The starting design is a 122-residue nanobody (VHH) modelled against primosomal replication protein N from Alcaligenaceae, where it lies across the target's strands and adjoining loops.

Target sequence: MNHLRFQGWVVSVNPLRYSPAGVAVCEIVLQHDSTVQQASLPRQLSFEVDAIAMGDTAVLLSSLEIGQFIDIHGFIAPLRKSSSRLILHIQSFQTPNAAPNVLV

Starting design: EVQLLESGGGEVQPGGSLRLSCAASGFTVSDYVMSWYRQAPGKQREWVSTIFLSGLTLYAESVKGRFTISRDNAKNTLYLQMSSLRAEDTAVYYCAKYDTDASQDRIVPSSWGQGTLVTVKP

A model of the two together, with the target as the first chain:
């Protein structure tokens, strides 16, 4: 099983491109800031992660704006077969509606 | 109790500069993702800038290169340095705090200030 839920802010959005087979591809960078519990101690996380989507999800992803917060479901895989670098594959995502005057 | 208090707004000529401040109490500014938003009359509130725990900053395209977000941990204060101001920058500016608890949905900021008015005269 390789299932990941992840939340982040859009740092960059590469232009929509197409593979030779005609599959849409969109690459983005996400910033993630959170506090997690590790060994019952709080740990602050702040890092960037590279992400990619293919097909209809890529078309939707390509319309995101910098600074937008997203909540994704996907999986993690190597950037390429022999790479030690991992990339986040976005299978689906949600974007929050801006809450212009709501305090929560 | 979390409180955010903006100040530093006022009237300015086009091309002028202002520095906005957001004094925070009830939490430590550097422990949270902090943002500036603005709302012009008759428009929806729009995102301006965000500073992350690491110190990374992001800006809306309309303000990039003219505005700088920063924080002073000793004063527990968030800043927005605004330069090369334009008429379209006229708005009420709000500082906002995000909840960083990983167990929560962070769709919107968890706390807002009351706002400070910036008016750029024609």
């Amino acid at each position: 099983m390789n299932h990941l839920r992840f939340q982040g802010w859009v740092v960059s959005v590469n232009p929509l491109r197409y593979s030779p087979a005609g599959v849409a591809v969109c690459e983005i960078v996400l910033q993630h800031d959170s506090t997690v519990q590790q060994a019952s101690l709080p740990r602050q996380l702040s890092f960037e992660v590279d992400a990619i989507a293919m097909g209809d999800t890529a078309v939707l992803l390509s319309s995101l704006e910098i600074g937008q917060f997203i909540d994704i479901h996907g999986f993690i895989a190597p950037l390429r077969k022999s790479s030690s670098r991992l990339i986040l594959h976005i299978q689906s995502f949600q974007t929050p509606n801006a809450a212009p005057n709501v305090l929560v | 109790e979390v409180q955010l208090l903006e100040s530093g707004g006022g009237e300015v000529q086009p091309g002028g500069s202002l520095r906005l401040s957001c004094a925070a109490s009830g939490f430590t500014v550097s422990d949270y993702v902090m943002s500036w938003y603005r709302q012009a009359p008759g428009k929806q509130r729009e995102w301006v800038s965000t500073i992350f725990l690491s110190g990374l900053t992001l800006y809306a395209e309309s303000v990039k290169g003219r505005f700088t977000i920063s924080r002073d941990n000793a004063k527990n204060t968030l800043y927005l340095q605004m330069s090369s101001l334009r008429a379209e920058d006229t708005a009420v500016y709000y500082c906002a705090k995000y909840d960083t608890d990983a167990s929560q949905d962070r769709i919107v900021p968890s706390s807002w200030g009351q706002g400070t008015l910036v008016t750029v005269k024609p």

Structures and outcomes alike are computed, so each ranking reflects a prediction and not an assay. Numbering is sequential along each chain, and residues are the binder's unless assigned to the target.

Val33, Phe52 and Tyr98, one from each CDR loop, gather around target Trp9. Asp31, Leu53 and Ser54 hydrogen-bond to target Gln44, Asp33 and Ser46, respectively, while Trp47 and Leu58 rest on target Ile66. This design is the first parent sequence, and swaps carry forward only when a variant outranks its parent.

Swapping Phe52 to Ala and Ile107 to Gln makes the modelled interaction far weaker. The Phe52 ring covers target Trp9, Gln31 and Asp33 in the parent, and Ile107 meets target Pro96. Both swaps remove hydrophobic surface, a plausible cause, but the variant cannot be placed reliably.

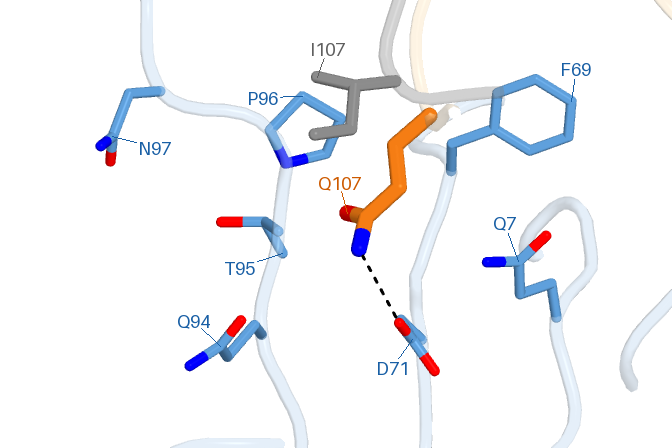
Ile107 to Gln near target Phe69 and Pro96, with the old side chain gray, the new one orange and target residues blue. Here and below, any dashes link polar atoms that lie close in one sampled model; the text counts only contacts that most of the models share.

With Asp31 to Ser and Ala102 to Glu, the ranking is about level. Ser31 still hydrogen-bonds to target Gln44, now through backbone, while position 102 loses its backbone bond to target Thr35. Neither original side chain appears essential.

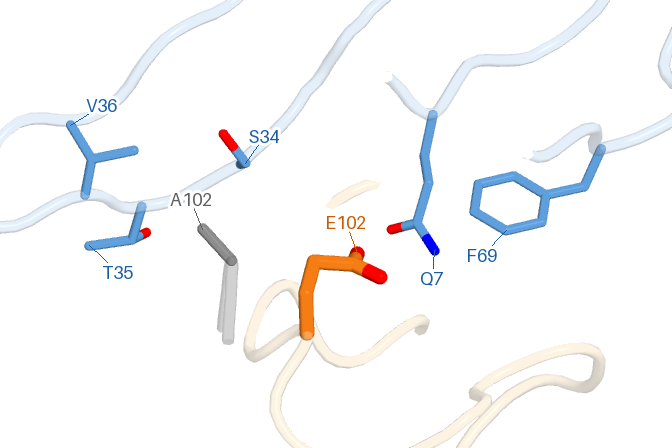
Ala102 to Glu beside target Ser34, Thr35 and Val36.

Val33 to Trp with Thr100 to Leu scores far below the parent sequence. Val33 fits against target Trp9 and Asp33, and Thr100 pairs backbones with target Thr35. No dependable pose emerges, though a bulky indole at position 33 may crowd the interface.

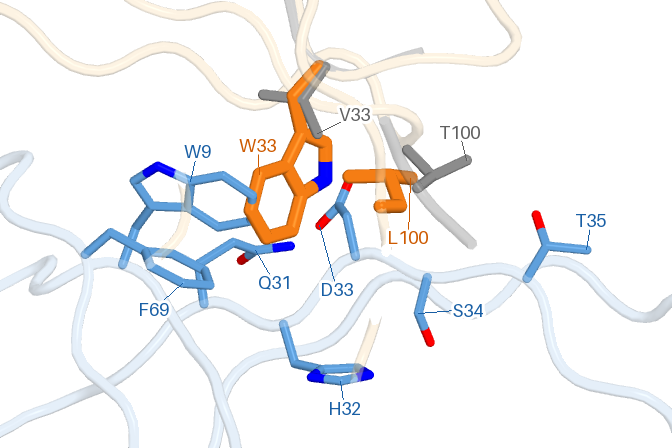
Val33 to Trp and Thr100 to Leu, laid onto the parent's pose, with target Trp9, Asp33 and Thr35.

The variant carrying Val33 to Ile and Ser110 to Phe ranks lower. Ile33 keeps valine's partners, and Phe110 gains a contact with target Phe69, but the binder shifts and Leu53 leaves target Gln44. Either larger side chain could be disturbing the fit.

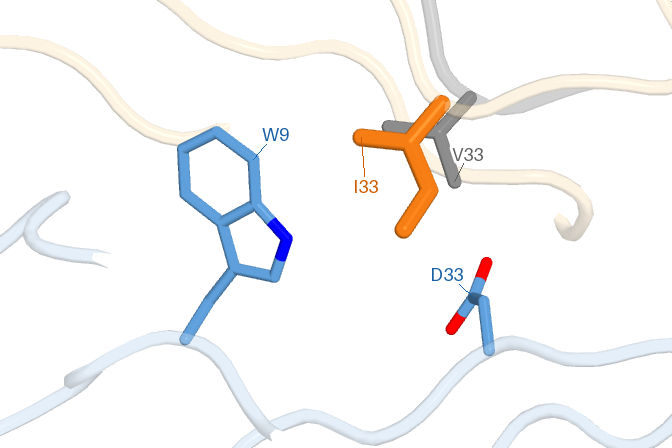
Val33 to Ile with target Trp9 and Asp33.

Leu53 to Val and Tyr98 to Gln together rank far lower. The parent sets Leu53 against target Asp33 and Gln44, and Tyr98 against target Trp9. Shortening one and removing the other's ring probably costs packing, although the new arrangement is uncertain.

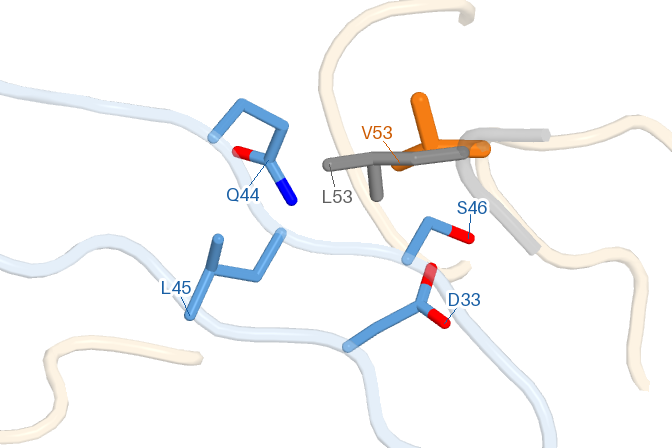
Leu53 to Val among target Asp33, Gln44 and Ser46.

When Val33 to Trp accompanies Pro109 to Met, the modelled interaction gets much weaker. Pro109 has no stable target contact to lose, and the variant finds no convincing pose. Crowding beside target Trp9 is again plausible, though losing proline could also loosen CDR3.

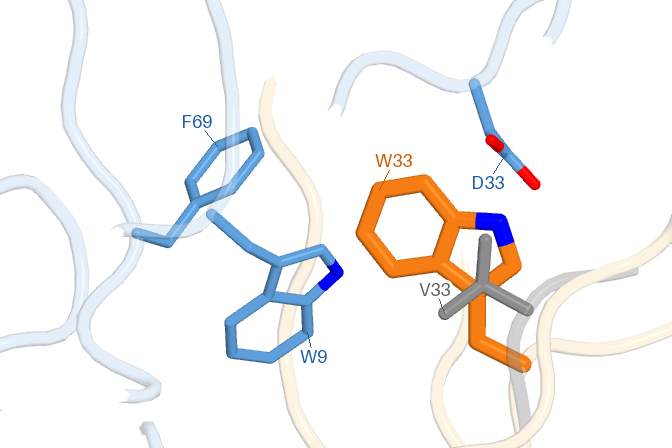
Val33 to Trp near target Trp9, Asp33 and Phe69.

Combining Phe52 to Gln with Tyr98 to Asp scores far below the parent. Two rings that flank target Trp9 give way to polar groups, which are probably poor partners for its broad indole face. The resulting pose is unresolved.

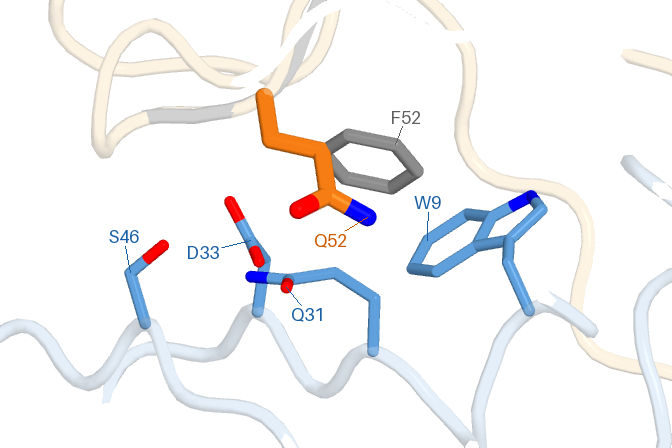
Phe52 to Gln, overlaid on the parent's pose, with target Trp9, Gln31 and Asp33.

Leu53 to Arg plus Arg106 to Leu ranks lower. Leucine cannot reproduce the hydrogen bond from Arg106 to the backbone of target Asp33. Arg53 could in principle pair with that aspartate's charge, but there is no trustworthy pose to support this.

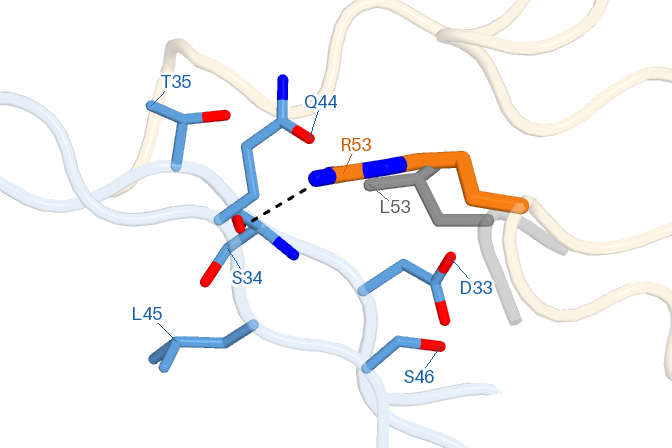
Leu53 to Arg beside target Asp33, Gln44 and Ser46.

With Asp101 to Asn and Ser111 to Ile, the modelled interaction gets stronger, and this variant becomes the parent sequence. Asp101 only grazes target Thr35, and neither new residue holds a steady contact. Elsewhere, Leu56 reaches target Glu48 and Thr100 leaves target Ser34. These contacts do not clearly explain the gain.

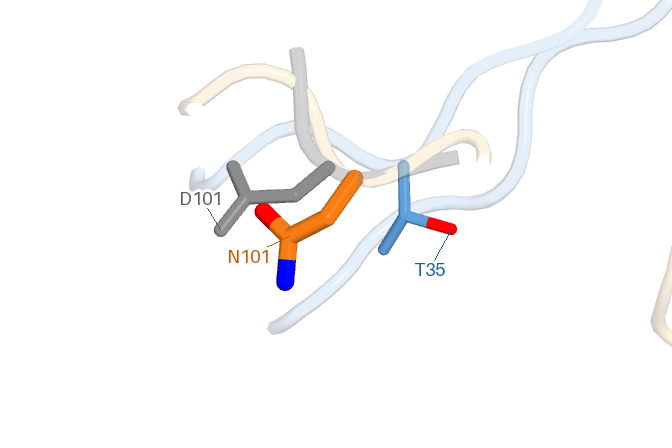
Asp101 to Asn near target Thr35.

Phe52 to Leu with Ile107 to Tyr scores far below the new parent. There, Ile107 lies against target Trp9 and Phe69, with a backbone hydrogen bond to target Asn97. The variant's placement is unreliable, but its result suggests that shape matters as well as hydrophobicity at one or both positions.

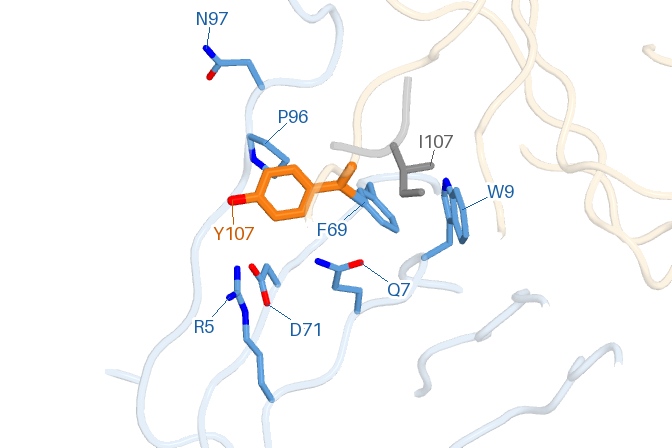
Ile107 to Tyr among target Trp9, Phe69 and Asn97.

Swapping Leu53 to Thr and Thr100 to Leu leaves the modelled interaction much weaker. Thr53 adds a hydrogen bond to target Asp33 but gives up packing there and on target Gln44, while Leu100 gains contact with target Asp33 and Ser34. Ser54 also loses a bond to target Ser46, and Leu56 leaves target Glu48. The new contacts apparently cannot offset a loosened CDR2.

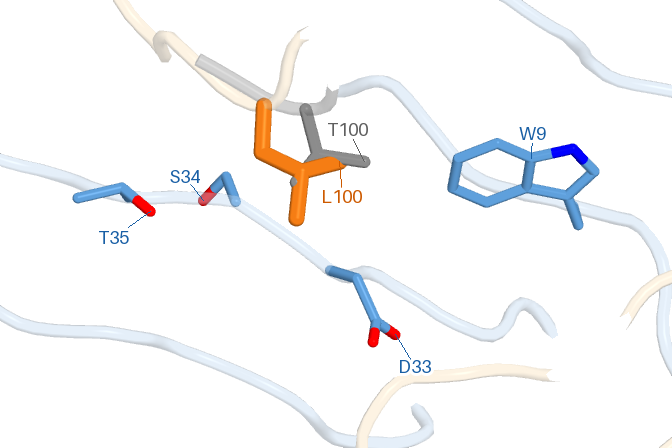
Thr100 to Leu beside target Asp33, Ser34 and Thr35.

Leu56 to Lys, paired with the reversal of Asn101 to Asp, ranks about the same. Lys56 replaces nonpolar contacts with a hydrogen bond to target Gln31 and a salt bridge to target Glu48. However, the pose moves, Ser54 loses its backbone bond to target Ser46 and Ile107 leaves target Trp9, so gains and losses may cancel.

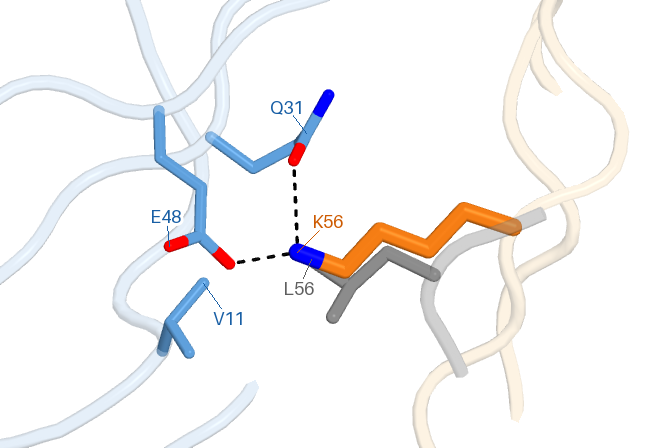
Leu56 to Lys with target Val11, Gln31 and Glu48.

The pairing of Val33 to Trp and Arg106 to Gln ranks far lower. Arg106 touches target Pro96 in this parent, and the variant has no credible pose. Three poor results now share Trp33, which implicates its bulk without isolating it.

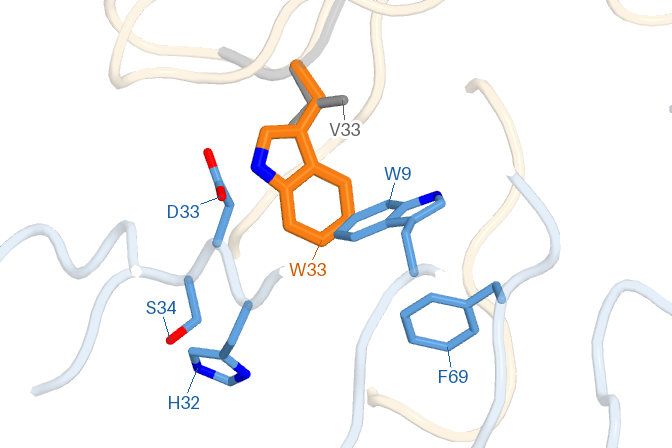
Val33 to Trp, placed on the parent's pose, near target Trp9, Asp33 and Phe69.

For Leu58 to Asn with Arg106 to Tyr, the modelled interaction gets far weaker. Leu58 covers target Val11 and Ile66, a hydrophobic patch likely to suit an amide poorly. With no clear pose, the share due to Tyr106 remains unknown.

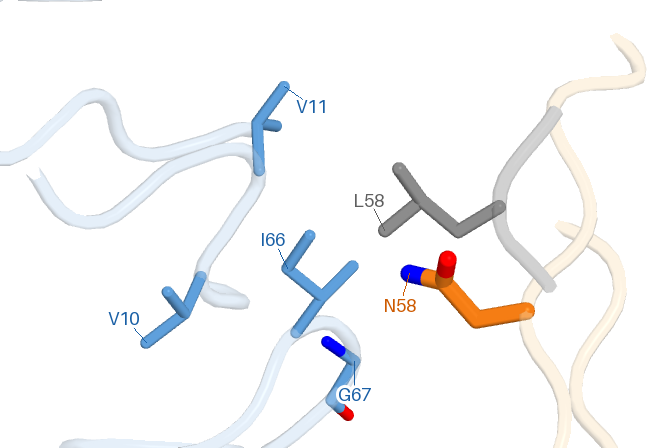
Leu58 to Asn beside target Val11, Ile66 and Gly67.

Tyr98 to Trp with Pro109 to Ile scores above the parent, and both swaps carry forward. Trp98 keeps the contact with target Trp9 and extends to target Phe69, while Ile107 picks up target Gln7. Pro109 brushes target Leu103, whereas Ile109 has no consistent partner. The wider aromatic contact may outweigh a lost bond from Ser54 to target Ser46 and lost packing between Leu56 and target Glu48.

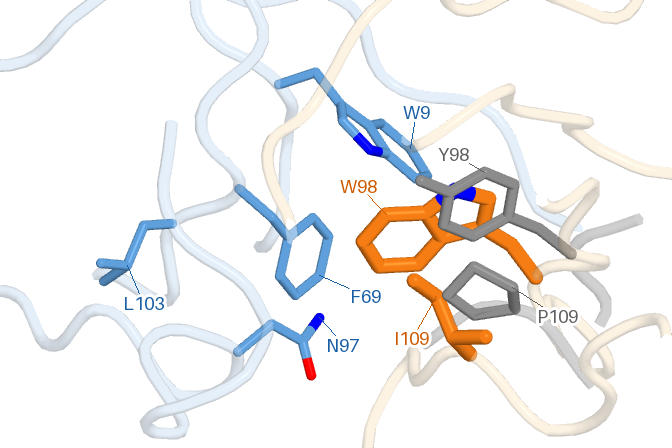
Tyr98 to Trp and Pro109 to Ile with target Trp9, Phe69 and Leu103.

Against this parent, Phe52 to Ser with Ile109 to Tyr ranks far lower. Serine is presumably too small to cover target Trp9, Gln31 and Asp33 as the ring does. No firm pose confirms this, but every variant lacking Phe52 has fallen sharply.

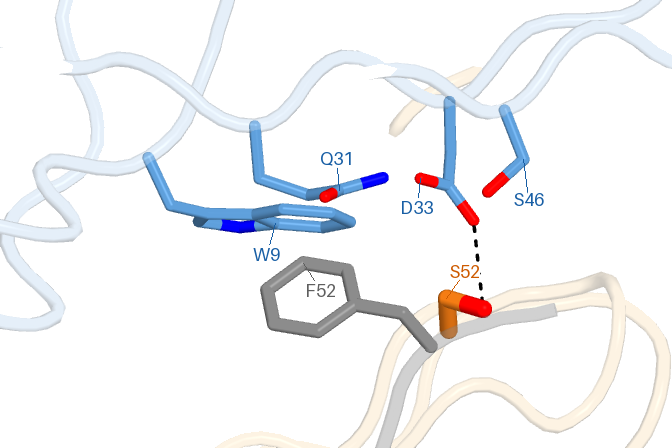
Phe52 to Ser near target Trp9, Gln31 and Asp33.

Val33 to Ala and Leu56 to Asp leave the ranking essentially unchanged. Ala33 still meets target Trp9 but no longer target Asp33. Asp56 brings a like charge near target Glu48, and Leu58 slips off target Ile66. A benefit from alanine could be masked by that repulsion.

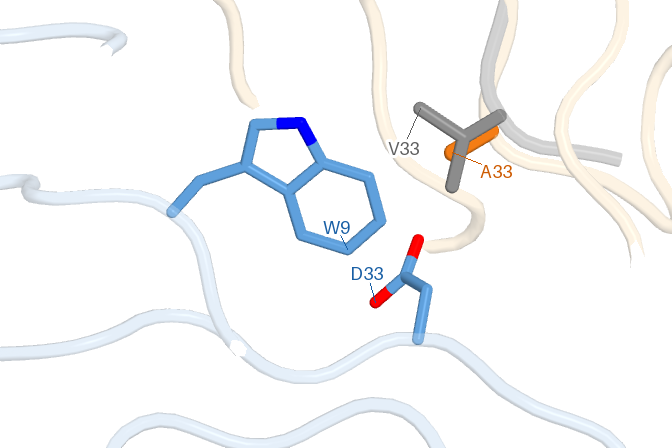
Val33 to Ala with target Trp9 and Asp33.

Val33 to Ala with the reversal of Ile111 to Ser ranks higher and becomes the parent sequence. Here Ala33 retains both target Trp9 and Asp33, while position 111 still has no steady contact. Asp31 settles against target Gln44 and Arg45 reaches target Ala99, although Thr100 loses its packing on target Asp33 and its backbone pairing with target Thr35. The smaller residue at position 33 may let the binder seat more comfortably.

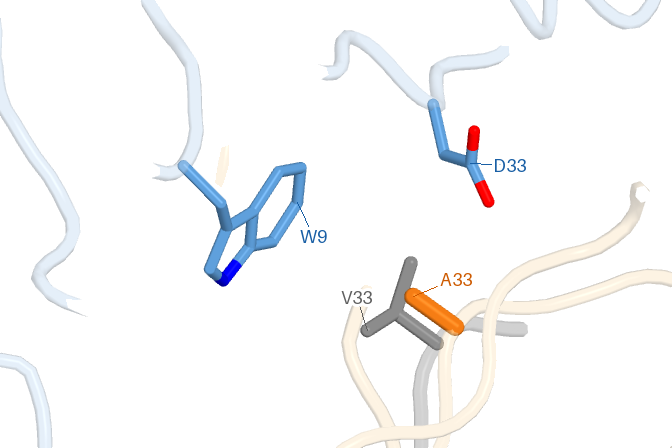
Val33 to Ala beside target Trp9 and Asp33.

Leu56 to Met with Ile109 to Thr scores below the parent. Met56 adds a contact with target Val11, and Ser54 regains hydrogen bonds to target Ser46. However, Thr109 only skims target Ala98, where Ile109 now rests in the parent, and Tyr37 leaves target Ala99. Reduced nonpolar contact with this target loop may account for the drop.

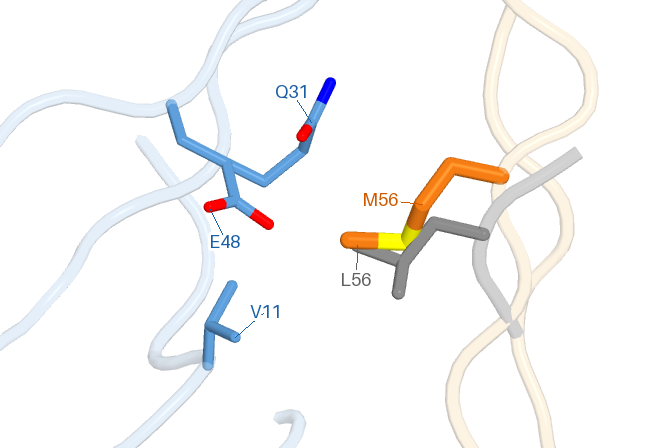
Leu56 to Met among target Val11, Gln31 and Glu48.

The best design overall carries Val33 to Ala, Tyr98 to Trp, Asp101 to Asn and Pro109 to Ile. It ranks far higher than the start, and its interface is predicted with confidence.

Final design: EVQLLESGGGEVQPGGSLRLSCAASGFTVSDYAMSWYRQAPGKQREWVSTIFLSGLTLYAESVKGRFTISRDNAKNTLYLQMSSLRAEDTAVYYCAKWDTNASQDRIVISSWGQGTLVTVKP

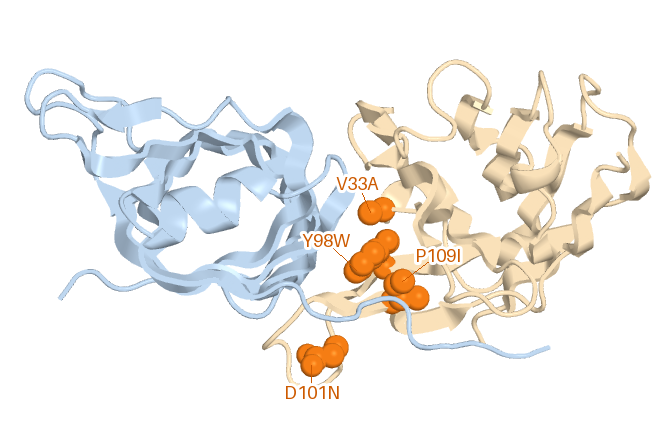
The final complex, with the target pale blue, the binder pale orange and side chains that differ from the start as orange spheres.

The predictions favor a binder that surrounds target Trp9 with closely fitting nonpolar side chains: phenylalanine at 52, a small residue such as alanine at 33, and Trp98 and Ile107 reaching across to target Phe69. Around this core, they favor Leu53 against target Asp33 and Gln44, Trp47 and Leu58 over target Ile66, and Ile109 on target Ala98. Because swaps come in pairs, these individual preferences are inferences.

Positions 31, 56 and 102 appear more tolerant, although an acid at 56 faces a like charge, and added hydrogen bonds or a salt bridge do not ensure a higher rank. Above all, the predictions favor avoiding bulk at position 33, loss of the ring at 52 or 98, and polar replacements for the leucines at 53 and 58.